# Designing a minibinder against a bacterial DUF29 domain-containing protein

The starting design is a 73-residue helical minibinder that lies against the helices of its target, a bacterial DUF29 domain-containing protein. All structures and effects described here are computed, from predicted models judged at the interface, and none is measured.

Target sequence: MCGALSRTHDRKASMTEPSPYTQADRDRWRQLILAKGKEVADKLERVLNNKNVSLEEISLFKDDEPAETKEKRLRRFLDHLMARLRKVEDPRFGYDTERGAFLSVPELDEMPWIDVEP

Starting binder: SEEKLRRYEELIDRIEEVIKRNGGNITFEEVKEIVGDDPEFGVMYFQFYFEYADEPDETILRLLREYVRERFA

Folding the sequences together gives this model.
């Protein structure tokens, strides 16, 4: 049995949902991620200088540890933002594996760094 | 301090070397491997990266080097 015959005769219909986002959407989310990164990096600097910093307004990962220091939380969030920034042009950006669908534009406008599986 | 300046210059040199080896780019993983657990340098890198993200990685690194030299000289 030849592998070439399998490719030509056993073609399966495959439905891949195309990315529903425009470049303008991606540019907007990129700018939101950049702005958040600057904010969080500035907060991390304050923590390192022993200043009070509130984390209530910062959406952190769902797997935050209760005993984790503010420094470590902010560092992990910055790492996440950098990873998301590099992925914003990826065709799979915004795909939620748990839902099995791309997030809506309003959902990403609210939180473009949301932690979903690609 | 002079010790911090020397250390940060060394970290910047290592990042620059990787950028040159890669043909003008560096990945997050590569930067994190070089920076390790130096929280002060990591903060400065994040601040410059997010501030100048539209610039080439070489430009971001040059601006960071200028800042480090001014701040810690």
């Amino acid at each position: 049995m030849c592998g070439a015959l399998s490719r030509t005769h056993d073609r399966k219909a495959s439905m891949t949902e195309p990315s529903p986002y425009t470049q303008a959407d991606r540019d907007r989310w990129r700018q939101l991620i950049l702005a958040k990164g600057k904010e969080v990096a500035d907060k991390l600097e304050r923590v390192l200088n022993n200043k009070n910093v509130s984390l209530e307004e910062i959406s952190l990962f769902k797997d935050d540890e209760p005993a984790e220091t503010k420094e470590k939380r902010l560092r992990r969030f910055l790492d996440h933002l950098m990873a998301r920034l590099r992925k914003v042009e990826d065709p799979r950006f915004g795909y939620d594996t748990e839902r099995g669908a791309f997030l809506s534009v309003p959902e990403l406008d609210e939180m473009p760094w949301i932690d979903v599986e690609p | 301090s002079e010790e911090k300046l020397r250390r940060y210059e060394e970290l910047i040199d290592r990042i620059e070397e990787v950028i040159k080896r890669n043909g003008g780019n560096i990945t997050f993983e590569e930067v994190k491997e070089i920076v390790g657990d130096d929280p002060e340098f990591g903060v400065m890198y994040f601040q410059f990266y997010f501030e100048y993200a539209d610039e080439p990685d070489e430009t971001i690194l040059r601006l960071l080097r200028e800042y480090v030299r001014e701040r810690f000289a």

The binder's third helix supplies most of the contact. Its F46, Y49 and F50 gather around target M82, while P39 and V43 meet target L48. Around this nonpolar center, binder Q47 hydrogen-bonds to target D42 and E45, and binder K32 and D54 form salt bridges with target D79 and R30, respectively. Each round is compared with the baseline, the best design up to that point.

1. What does V43L, a slightly longer side chain on the third helix, do? Predicted binding is about the same, so the baseline keeps valine. Leucine retains the contacts with target L44, E45 and L48 and also reaches A41, but binder Q47 loses its hydrogen bond to target D42. The gain and the loss may offset each other.

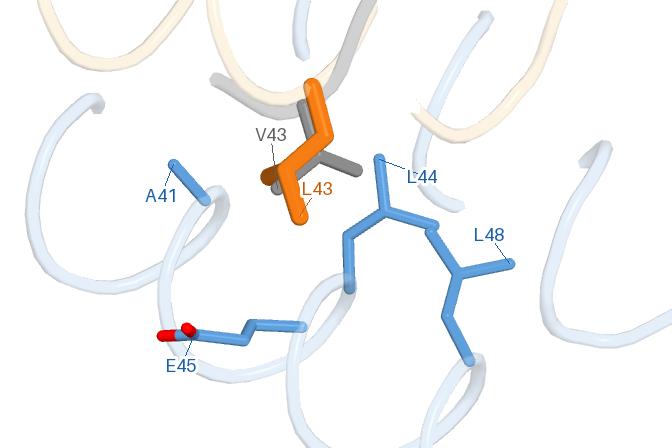
V43L beside target A41, L44, E45 and L48, with the old side chain in gray, the new one in orange and target residues in blue. Here and below, any dashes link polar atoms that lie close in one sampled model; some don't hold up in repeat predictions, and the text doesn't count them.

2. How does F50L, further along that helix, fare? It is predicted to weaken binding and is dropped. Phenylalanine spans target L34, G37 and K38 on one side and L78, L81 and M82 on the other, whereas leucine holds only G37, K38 and M82. Binder K32 and Y49 also lose packing against target D79 and L85, respectively. Leucine is nonpolar too, but seems too small to fill this site.

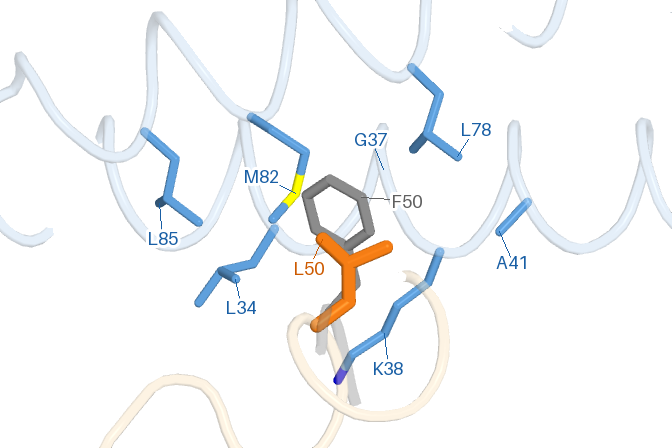
F50L among target L34, G37, K38, L78 and M82.

3. What happens when Q47Y puts a ring in the middle of the helix? The mutation is expected to hurt, and glutamine stays. Its flexible side chain rests on target A41 and hydrogen-bonds to D42 and E45. The tyrosine variant cannot be placed reliably on the target, so its contacts offer no explanation.

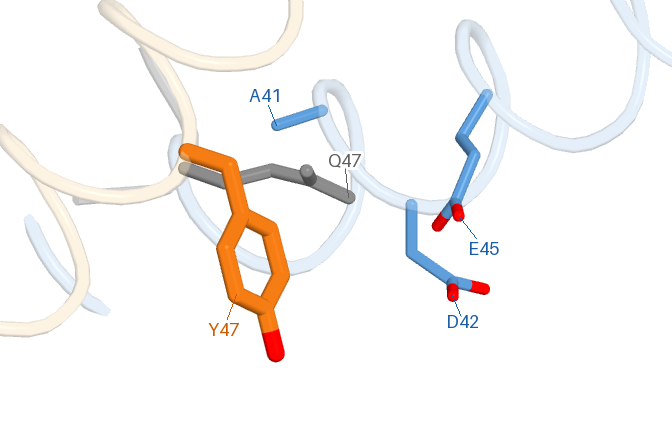
Q47Y near target A41, D42 and E45.

4. Does removing a hydroxyl with Y49F matter? It is predicted to strengthen binding and enters the baseline. The ring still lies against target M82 and L85 and now meets R86 as well. A plain phenyl ring may suit this largely nonpolar patch, where the hydroxyl has no evident partner on the target.

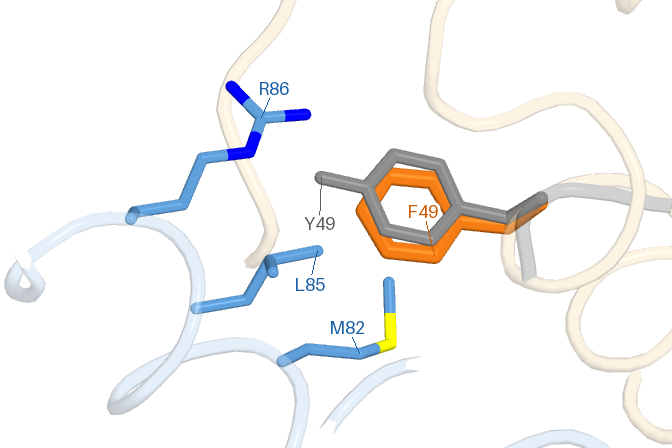
Y49F with target M82, L85 and R86.

5. What about exchanging one aromatic ring for another with F50H? This variant is predicted to bind far more weakly and is set aside. No dependable bound arrangement emerges for it. Histidine is smaller and more polar than phenylalanine, which probably makes it a poor match for target L34, L78, L81 and M82.

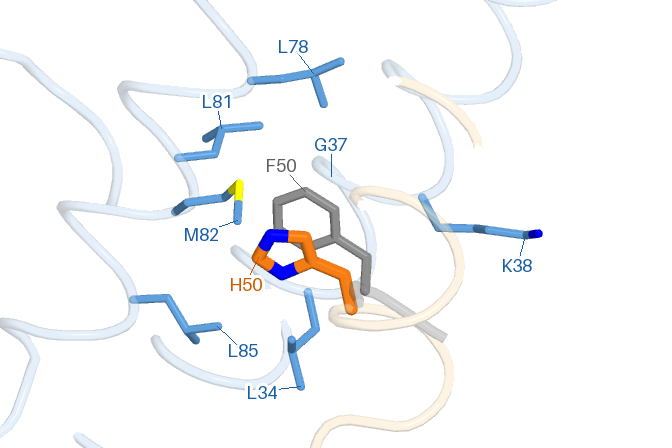
F50H laid onto the earlier design's pose, among target L34, G37, K38, L78, L81 and M82.

6. Where does Y45F, another hydroxyl removal on the third helix, lead? It leaves predicted binding essentially unchanged and is not kept. Either ring only grazes target M82, so this hydroxyl probably has little bearing on the interface.

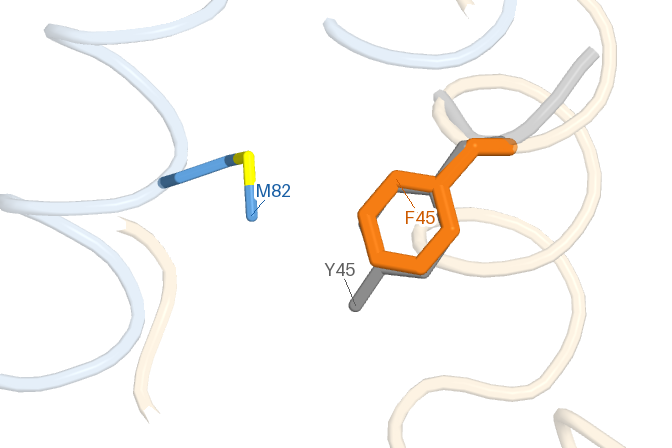
Y45F next to target M82.

7. And what if a hydroxyl is added next door, with F46Y? This is expected to help, and it joins Y49F in the baseline. The ring keeps target L78 and M82, gains L44 and forms a hydrogen bond to D79, although binder F49 loses touch with target R86. The contrast with position 49 suggests that a hydroxyl earns its place when an acceptor is within reach.

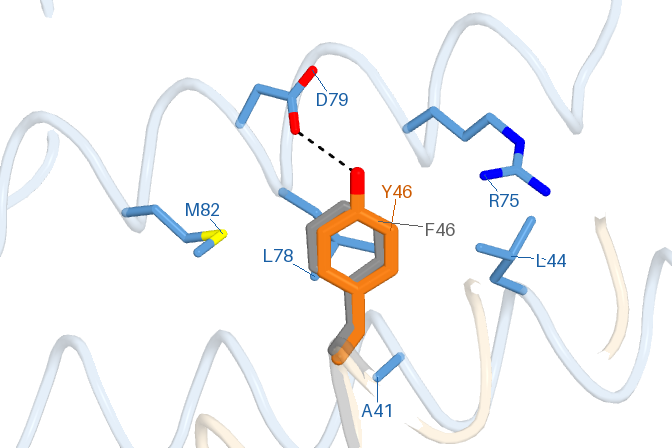
F46Y with target L44, R75, L78, D79 and M82.

8. How does the design respond to V43E/F50Q/D54N? The trio is predicted to weaken binding greatly and is discarded. The variant has no trustworthy pose, so any reason must come from the baseline's contacts. V43E brings negative charge near target E45, F50Q puts a polar amide among nonpolar residues, and D54N removes the loop charge that pairs with target R30. Their separate costs are unknown.

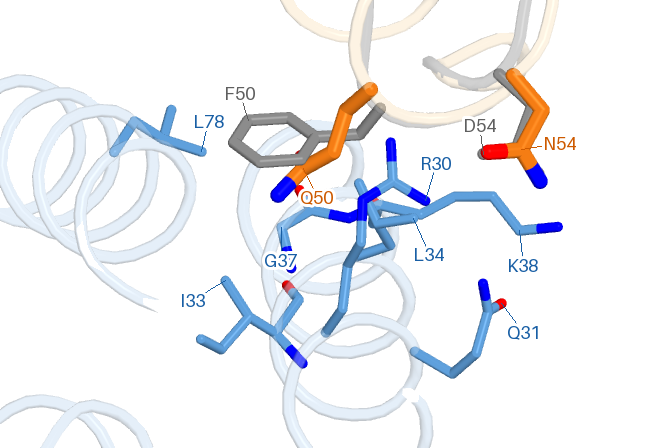
F50Q and D54N laid onto the earlier design's pose, near target R30, L34, G37, K38 and L78.

9. What does Q47Y do on the present baseline? Again it is expected to hurt, and it is left out. This time the tyrosine can be placed: it lies against target A41, D42 and E45 and preserves the hydrogen bonds to those acids. Elsewhere, gains include a salt bridge from binder D57 to target R86, while binder F50 loses target K38. These contacts do not readily explain the result, a reminder that more contact need not mean a better prediction.

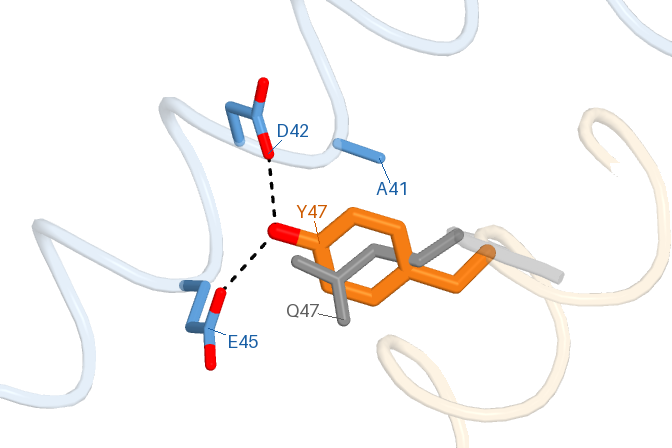
Q47Y alongside target A41, D42 and E45.

10. What comes of A53V, in the loop after the third helix? The variant is predicted to bind more weakly, so alanine remains. Valine keeps target L34 and adds L85, so lost packing is not the explanation. A branched side chain may sit awkwardly in this loop, though that is conjecture.

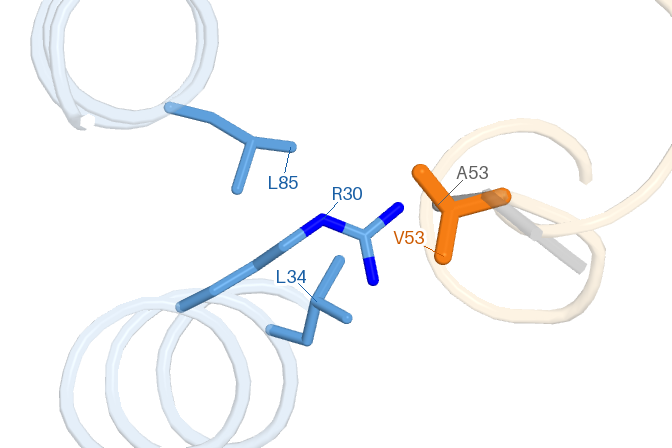
A53V near target R30, L34 and L85.

11. How does F50L fare now that binder Y46 and F49 are in place? It is predicted to weaken binding sharply, and phenylalanine is retained. Leucine touches target L34, G37 and K38 but gives up L78, L81 and M82. Binder Q47 also loses its bond to target D42, while the backbone of binder I26 gains one to target R86. As in round 2, leucine appears unable to cover the full width of the site.

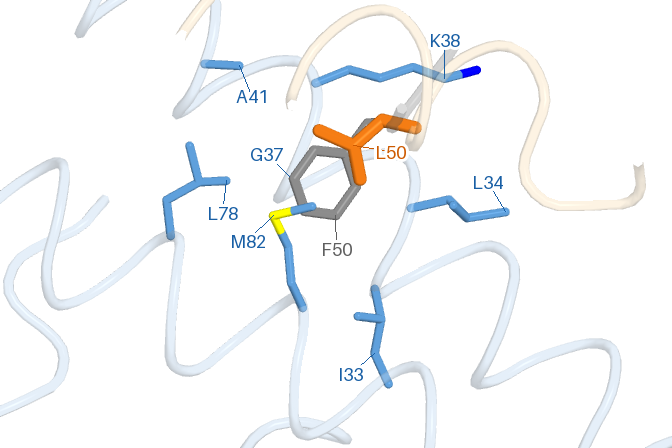
F50L with target L34, G37, K38, L78 and M82.

12. And how does V43L fare in this setting? Now the variant is predicted to bind more tightly, and it becomes the baseline. Leucine meets target L44, E45 and L48 just as valine does, while binder Q47 loses its bond to target D42 and binder F50 loses target K38. The contacts do not account for the gain. Comparison with round 1 suggests that the effect depends on the mutations made since.

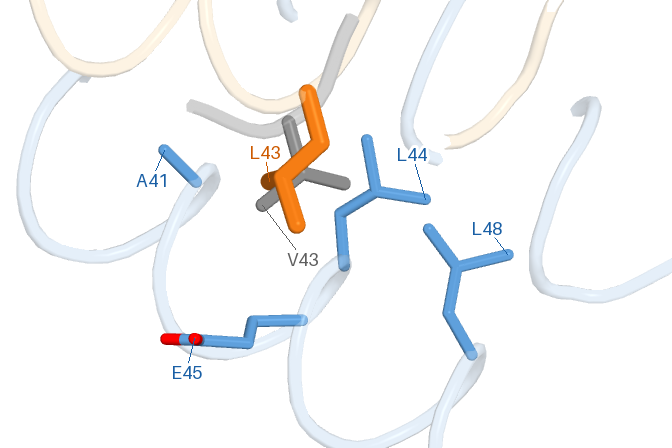
V43L against target A41, L44, E45 and L48.

13. What follows from P39W/E51D/A53V, spread over both ends of the third helix and the next loop? The set is expected to hurt badly and is not adopted. Tryptophan extends beyond target L48 to E71, K72 and R75. However, the shorter aspartate loses the salt bridge to target K38, and position 53 trades its backbone hydrogen bond to target R30 for packing on L34 and L85. Binder D37 also loses its salt bridge to target R75. The lost polar links may matter, but only A53V has been tested alone.

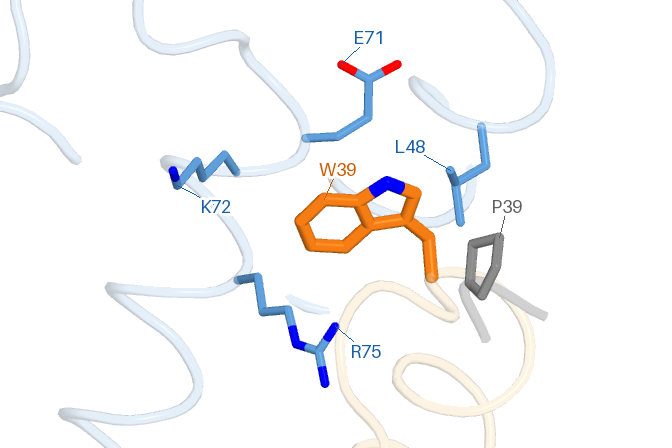
P39W with target L48, E71, K72 and R75.

14. What is the effect of F28D/P39S/M44L, across the second and third helices? Together they are predicted to strengthen binding, and all three are carried forward. Where binder F28 lay on target D79 and M82, aspartate keeps M82, forms a salt bridge with R86 and hydrogen-bonds to the backbone of A83. Serine keeps target L48 and adds hydrogen bonds to E71 and R75, which proline's side chain cannot make. Binder position 44 has no lasting target contact in either form. The new polar links plausibly outweigh the lost salt bridges from binder K32 and D37 to target D79 and R75, but no single mutation can take the credit.

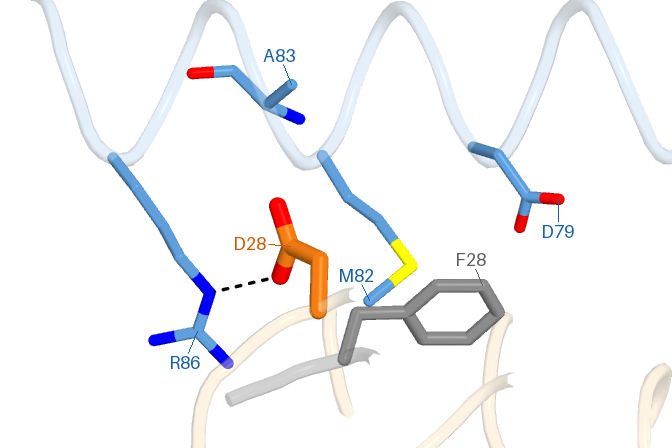
F28D with target D79, M82, A83 and R86.

15. How does I26K/F49L/A53H, involving two loops and the third helix, turn out? It is predicted to bind more weakly, leaving the baseline as it is. Lysine brings a positive charge close to the positive target R86. Leucine keeps target M82 but lacks the ring's reach to L85 and R86, and histidine gains L85 while the backbone bond to target R30 disappears. Any of these could contribute.

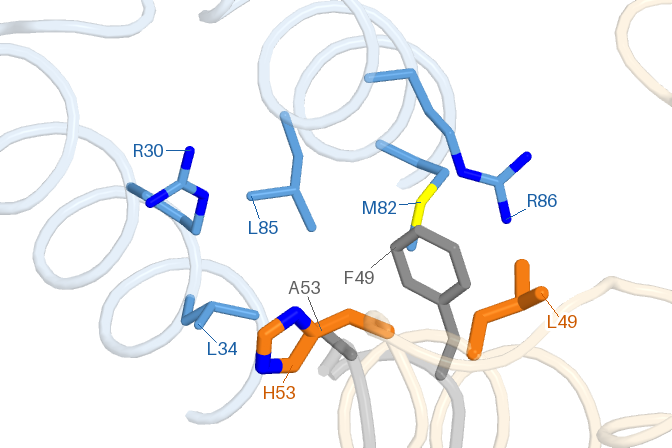
A53H and F49L near target R30, L34, M82, L85 and R86.

16. What does a positive charge from Q47R bring? No real change in binding is expected, and glutamine stays. In this baseline it only brushes target A41 and E45, whereas arginine rests on A41 and forms salt bridges with D42 and E45. Those pairings may just repay the cost of shedding water and fixing a long side chain in place.

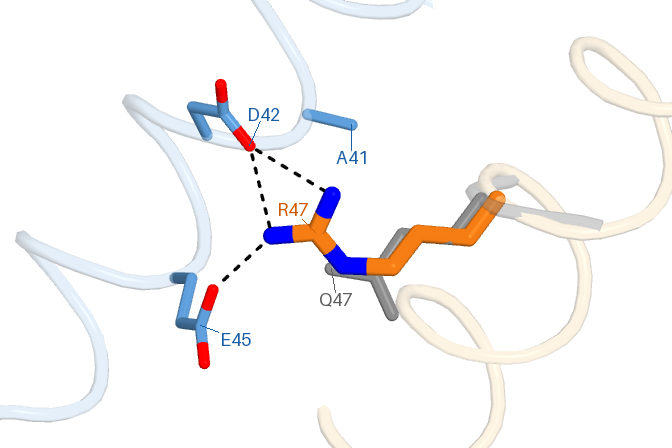
Q47R facing target A41, D42 and E45.

17. What happens with D38W, in the loop before the third helix? It is expected to hurt severely and is rejected. Aspartate hardly reaches target R75, while tryptophan lies against L44, R75, L78 and D79 and hydrogen-bonds to D79. Binder Y45 loses target M82. The contacts alone do not explain so large a decline, but the bulky ring may compete for the surface that binder Y46 uses.

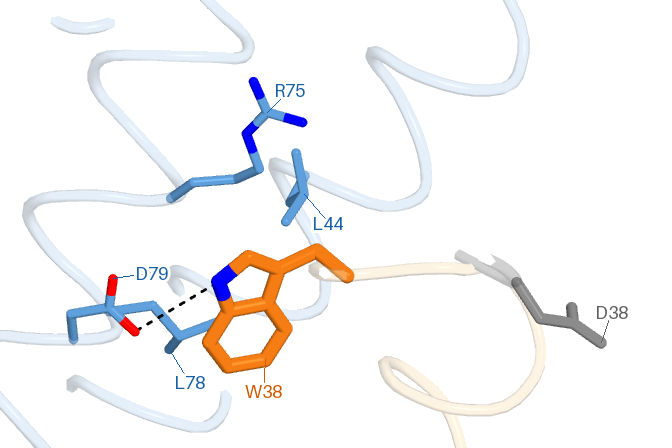
D38W with the old binder laid onto the new pose, beside target L44, R75, L78 and D79.

18. What does L43G do within the third helix? The variant is predicted to bind much more weakly, so leucine is kept. In the baseline it covers target A41, L44, E45 and L48, while glycine scarcely meets L44. Nearby, binder S39 loses packing and binder G36 loses its backbone bond to target R75, despite gains at binder K32 and Q47. Glycine probably leaves a gap and may also loosen the helix.

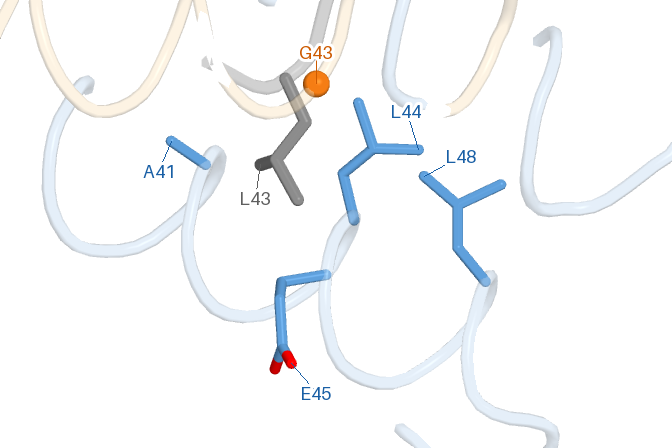
L43G beside target A41, L44, E45 and L48.

The best design is the baseline from round 14, F28D/P39S/V43L/M44L/F46Y/Y49F. It is predicted to bind far more tightly than the starting design, and its interface is modelled with confidence.

Final binder: SEEKLRRYEELIDRIEEVIKRNGGNITDEEVKEIVGDDSEFGLLYYQFFFEYADEPDETILRLLREYVRERFA

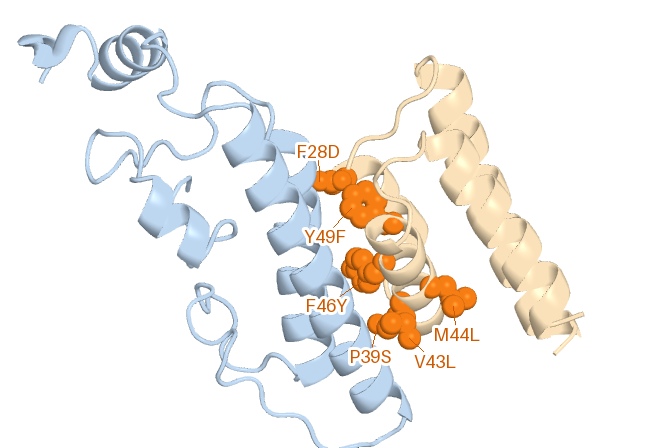
The whole final complex, with the target in pale blue, the binder in pale orange and side chains that differ from the start as orange spheres.

Against this target, the predictions favor a helix with a broad nonpolar face. Binder position 50 does best with phenylalanine, reaching from target L34 across to L78, L81 and M82. Position 49 favors phenylalanine against target M82 and L85, and position 46 favors a tyrosine that both packs and hydrogen-bonds to target D79. With those in place, leucine is preferred at position 43, against target L44 and L48.

Around that face, the predictions favor small or charged residues with matching partners. Binder D28 pairs with target R86 and binder S39 with target E71 and R75, although their support comes from a combined change. Binder E51 and D54 retain salt bridges to target K38 and R30, alanine suits position 53, and neither tyrosine nor arginine improves on glutamine at 47. The predictions argue against smaller or polar residues at binder position 50, glycine at 43, tyrosine at 47, valine at 53 and tryptophan at 38, even where the added bulk touches more of the target.